The target is a bacterial putative iron-only hydrogenase system regulator.

Target sequence: MNESQIRLLGVLIKQRQNVATQVQELLTRYGCSIKTRLGMHEATDDRCAPHGLIILELTGASEDMLKLESELNALPGVDAKNITFDL

Starting minibinder sequence: MVEILEFDSAEEIVEEAKRRLDSPYEDLDEEYIKDSLKKHGTTEIYVYKDKAVVLKYDKETGKYILKVYT

Every structure and effect reported here comes from computational prediction rather than measurement.

The first variant combines Y25R, E26R and I45L, and its predicted binding suffers relative to the starting design. In that design, binder Y25 and E26 lie in a loop against target H41, to which E26 hydrogen bonds, while I45, in the binder's second strand, rests on target T36 and L38. Two new arginines near target R16 may be electrostatically unfavorable, but the variant cannot be placed reliably, so the cause is uncertain. The starting design remains the parent sequence.

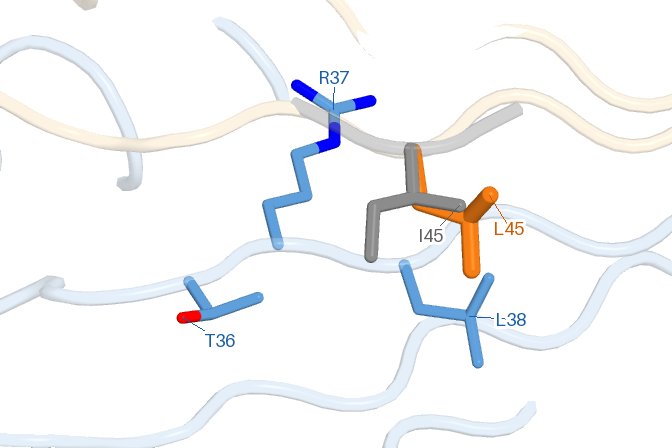
I45L is overlaid on the parent's pose near target T36, R37 and L38, with the old side chain gray, the new one orange and target residues blue. The close-ups each come from a single predicted structure, whose polar contacts are dashed; the text goes by what most predictions agree on, which may be fewer bonds.

With D27I, Y32L, E44D and I45W, affinity in silico falls far below that of the parent sequence, and the mutations are discarded. In the parent, binder Y32 hydrogen bonds to target R37 from the second helix, and binder E44 forms a salt bridge with the same arginine. Leucine lacks the hydroxyl, aspartate has a shorter reach, and tryptophan may crowd the strand at position 45. Without a dependable pose, each explanation remains an inference.

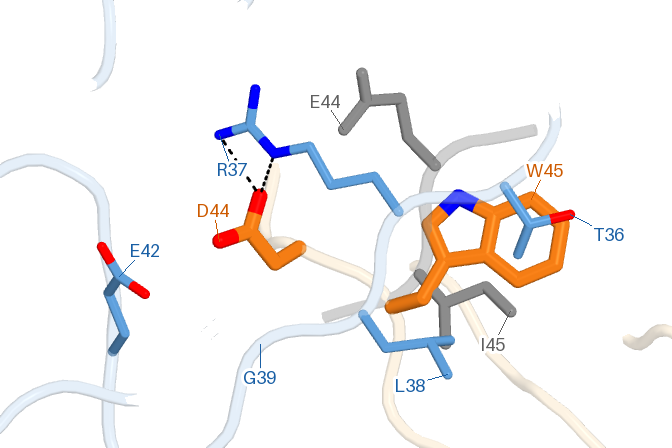
I45W and E44D are shown with target T36, R37, L38 and G39.

The Y25T, E26P and Y46E variant is predicted to bind better, and it becomes the parent sequence. Binder Y46 only grazed target R37 and G39, whereas E46 forms a salt bridge with R37 and a hydrogen bond to target H41. In the binder loop, P26 gives up the glutamate's bond to that histidine, but T25 and S23 now hydrogen bond to it and L21 lies against it. Binder V47 loses its packing against target M40. An acidic residue within reach of both arginine and histidine is a plausible source of the gain, although its share cannot be separated from that of the loop mutations.

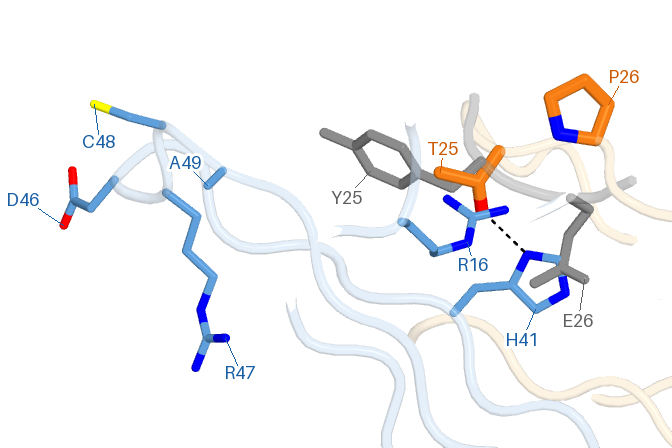
Y25T and E26P are shown with target R16, H41, R47 and C48.

For K34N, T43I, E46Y and V47A together, the prediction is much poorer binding, so the parent sequence stands. E46Y removes the carboxylate that engages target R37 and H41. Binder T43 and V47 pair with the target strand through their backbones, and their replacements might disturb that pairing indirectly, while binder K34 has no lasting contact to lose. No trustworthy pose is available to distinguish these effects.

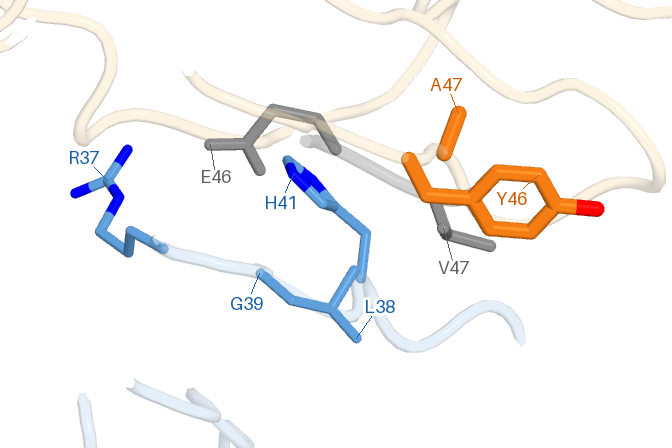
E46Y and V47A are overlaid on the parent's pose beside target R37, L38, G39 and H41.

One would expect the I33F, T43I, I45E and E46Y variant to bind far more weakly than the parent sequence, and it is set aside. Binder I33 makes no regular contact with the target, but the other mutations all fall on the pairing strand. Besides again removing the E46 salt bridge, they put a charge where binder I45 meets the hydrophobic target L38. Burying a carboxylate there would probably be costly, though the variant's placement is unresolved.

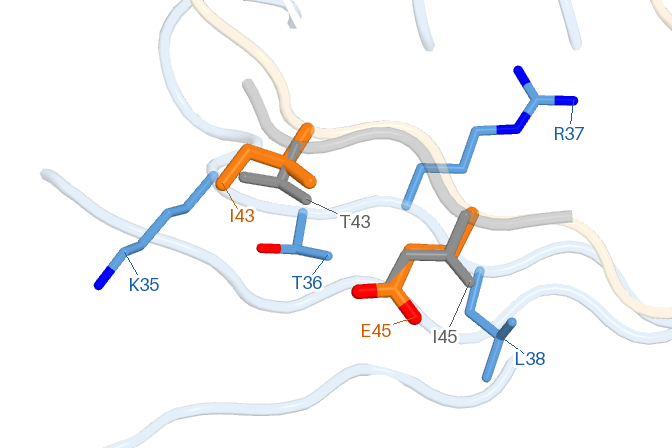
I45E and T43I are shown with target K35, T36, R37 and L38.

When E44D is paired with E46Y, predicted binding suffers greatly, and neither mutation is kept. Both binder glutamates form salt bridges with target R37 in the parent sequence. Shortening one and replacing the other with an uncharged ring may leave the arginine without a well-placed partner, but the modelled complex is too uncertain to confirm this.

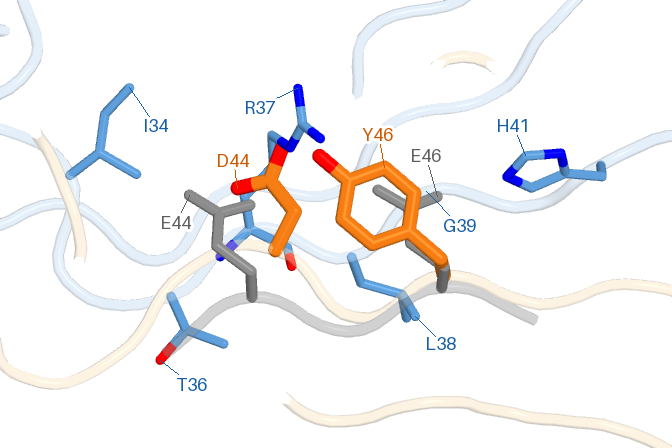
E44D and E46Y are overlaid on the parent's pose near target T36, R37, G39 and H41.

The P24L and S36M variant improves on the parent sequence in computed affinity, and both mutations are carried forward. On the binder's second helix, S36 had no persistent contact, whereas M36 reaches target L27, G31 and I34. A long, flexible, nonpolar side chain appears well suited to this hydrophobic patch. Nearby, binder D35 comes to rest on target T28, while binder L21 and S23 lose their contacts with target H41. Neither residue at position 24 holds a stable contact here, so methionine is the likelier contributor, although it is not tested alone.

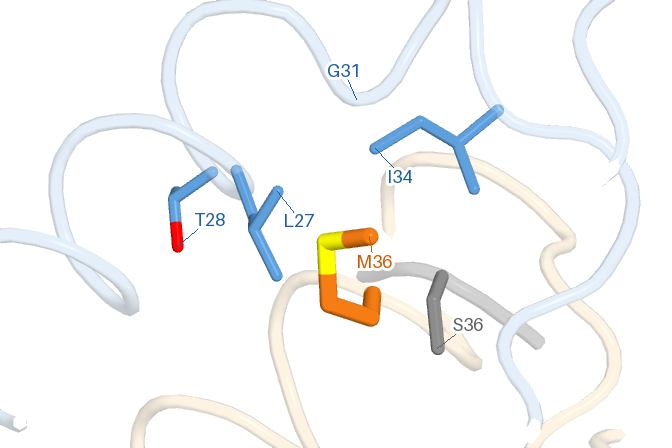
S36M is shown with target L27, T28, G31 and I34.

Set against this parent sequence, the H40Q, T43M and I45S variant is judged much worse in predicted binding and is dropped. In the parent, binder H40 lies over target G31 and hydrogen bonds to the backbone of target T28. Binder T43 and I45 both touch target T36, and I45 also covers target L38. Serine would supply little of that nonpolar surface, which may explain part of the loss, though no reliable pose emerges.

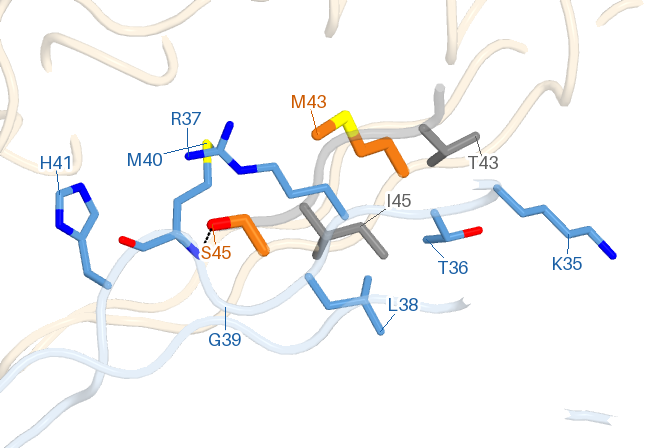
I45S and T43M are shown along the target strand from K35 to H41.

The net prediction for E44I, E46Y and Y48K is far poorer binding, leaving the parent sequence unchanged. Binder I44 still leans on target R37 but cannot form a salt bridge, and Y46 merely brushes target R37 and G39. Binder K48 loses the contact that tyrosine made with target H41. The strand thus gives up both salt bridges to the arginine and its side-chain contacts with the histidine, a combined loss that probably accounts for the result.

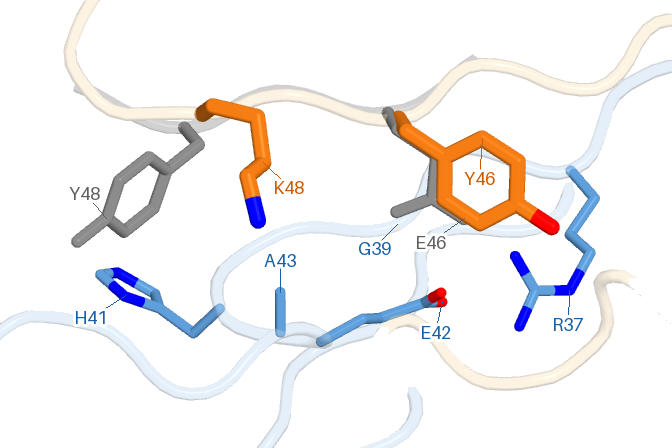
E46Y and Y48K are shown with target R37, G39, H41 and A43.

A variant carrying D27G, Y32L, M36W and E46V would be expected to bind much more weakly, and it is not retained. Binder D27 scarcely reaches target Q24, but Y32 and E46 both make polar contacts with target R37 that leucine and valine cannot reproduce. Tryptophan may also be too bulky and rigid for the patch that binder M36 occupies. These remain conjectures because the variant has no well-defined placement.

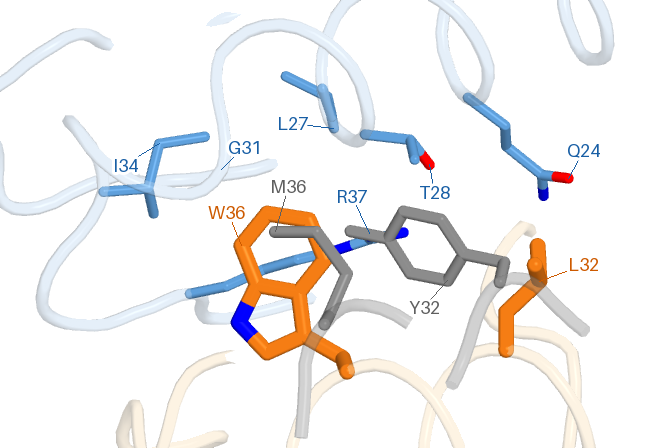
M36W and Y32L are shown with target Q24, L27, G31, I34 and R37.

In the case of T25H, D27Y, M36V and V47N, predicted binding suffers severely, and the parent sequence is kept. Binder T25 and D27 only skim the target, so larger rings might require the loop to rearrange. Valine probably cannot match methionine's reach toward target L27 and I34, and asparagine is a poorer strand former than the valine that pairs with target G39 and H41. The pose is too uncertain to favor any one account.

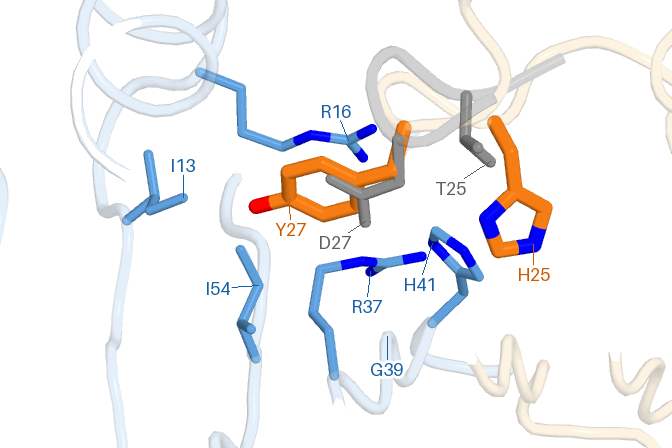
D27Y and T25H are overlaid on the parent's pose near target R16, R37 and H41.

In silico, the D35A and H40K variant declines sharply in affinity and is not adopted. Binder A35 retains only a marginal contact with target T28. Binder K40 lies along target G31 and C32 but lacks the histidine's hydrogen bond to the T28 backbone. Both mutations therefore seem to loosen the helix's hold around one target residue, although these modest changes hardly explain so large a decline.

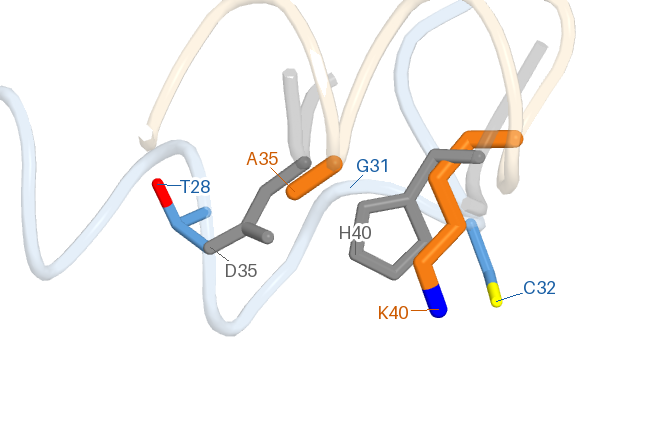
H40K and D35A are shown with target T28, G31 and C32.

The D22G and H40K variant is judged worse than the parent sequence in modelled binding and is also dropped. Binder position 22 has no sustained target contact before or after. Here K40 keeps the hydrogen bond to the backbone of target T28 while touching target G31 and C32, but binder D35 no longer rests on T28. That lost contact, or added loop flexibility from glycine, could be responsible.

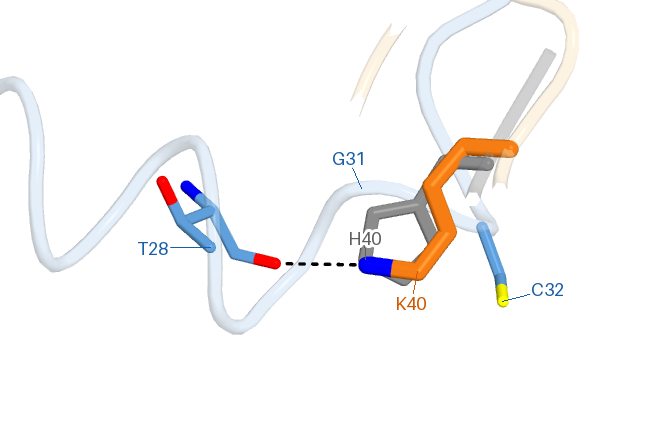
H40K is shown with target T28, G31 and C32.

For D27N, Y32F and E44R, the computed result is much poorer binding, and the parent sequence stays. D27N alters a binder residue at the margin of the interface, while Y32F removes the hydroxyl available to bond with target R37. E44R replaces a salt-bridge partner of that arginine with another positive charge. Repulsion is a reasonable inference, though there is no dependable pose to support it.

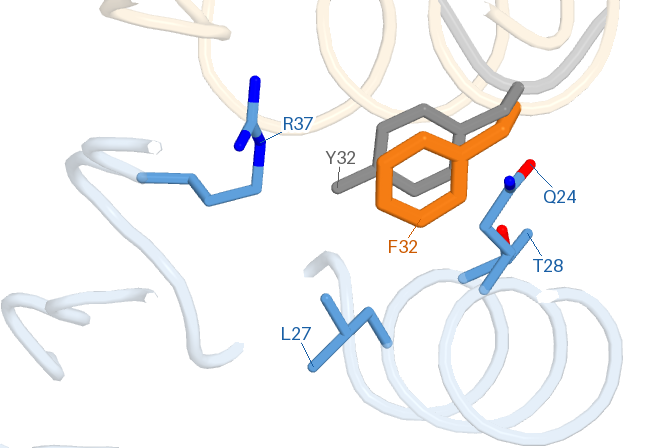
Y32F is overlaid on the parent's pose beside target Q24, L27, T28 and R37.

One would expect the T25F, D35Q, H40R and V47A variant to bind far less tightly, and it is discarded. The mutations affect the binder's loop near target R16 and H41, its helix at target T28 and G31, and its strand opposite target G39. Alanine may weaken the strand, and arginine may fit poorly where histidine sat. With the variant's position undetermined, the contacts cannot single out a cause.

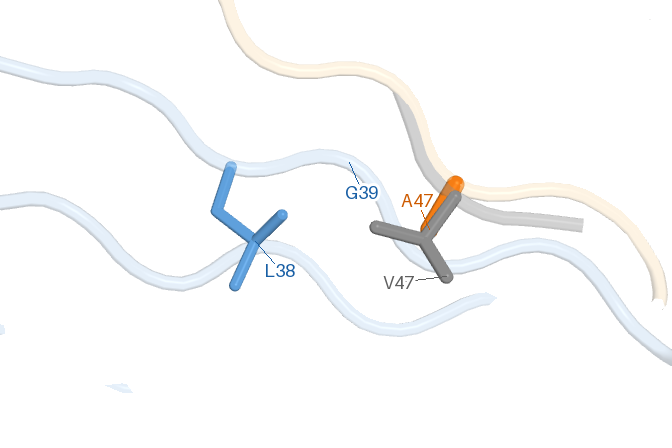
V47A is shown with target L38 and G39.

With D35A, L37V, H40K and E44F, predicted binding improves, and all are carried forward. Binder A35 again only grazes target T28, and K40 lies on target G31 and C32. Because D35A and H40K alone fare much worse on the same parent sequence, the reversal rests on L37V, E44F or both. Binder V37 has no consistent target contact, whereas F44 gives up the salt bridge but stays against target R37, possibly through a cation–π interaction. Binder S23, T25 and D27 gain hydrogen bonds to target H41, R16 and Q24, respectively. These may offset the loss of binder Y32's bond to target R37, M36's contact with target G31 and V47's backbone bond to target H41.

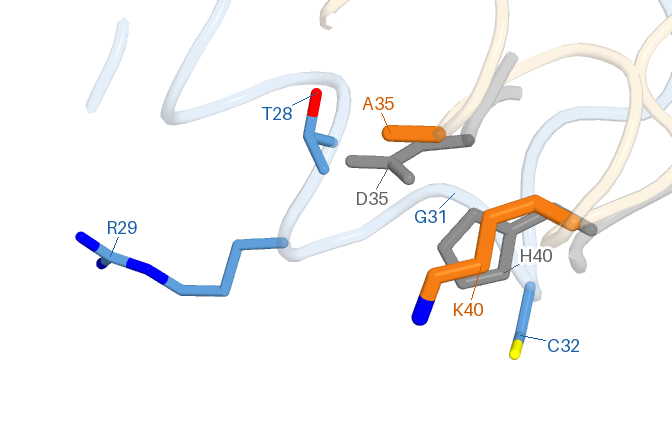
H40K and D35A are shown with target T28, R29, G31 and C32.

This variant is the best design overall, with a confidently modelled interface and far better predicted binding than the start. It carries P24L, Y25T, E26P, D35A, S36M, L37V, H40K, E44F and Y46E.

Final sequence: MVEILEFDSAEEIVEEAKRRLDSLTPDLDEEYIKAMVKKKGTTFIEVYKDKAVVLKYDKETGKYILKVYT

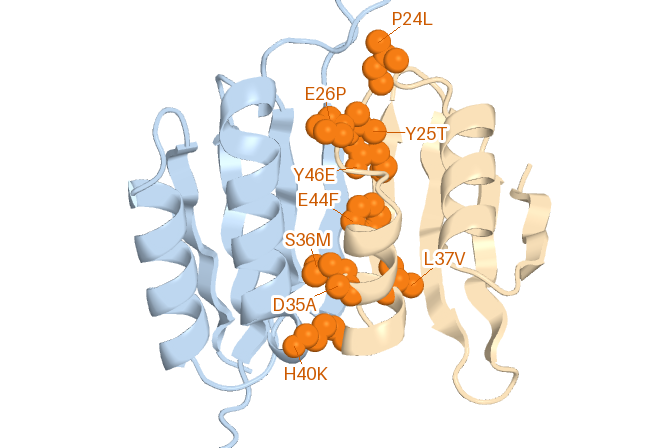
The final complex is shown with the target pale blue, the binder pale orange and side chains that differ from the start as orange spheres.

The predictions favor a binder whose strand pairs, through the backbones of T43, I45 and V47, with target K35, R37 and G39. Along this strand they favor isoleucine at 45 against target T36 and L38, valine at 47 against target M40, and glutamate at 46 to engage target R37 and H41. Binder position 44 can meet target R37 with glutamate or, in the final combination, phenylalanine. On the binder's helix, the preferred residues are tyrosine at 32 against target Q24 and a flexible, hydrophobic methionine at 36 against target L27 and I34. In its loop, small polar side chains at 23, 25 and 27 supply hydrogen bonds to target H41, R16 and Q24.

Since every variant carries multiple mutations, the cautions apply to combinations. The predictions disfavor variants that remove binder E46, replace Y32, M36, T43, I45 or V47, or put aspartate or arginine at position 44. They accept alanine at 35 and lysine at 40 only in the company of L37V and E44F.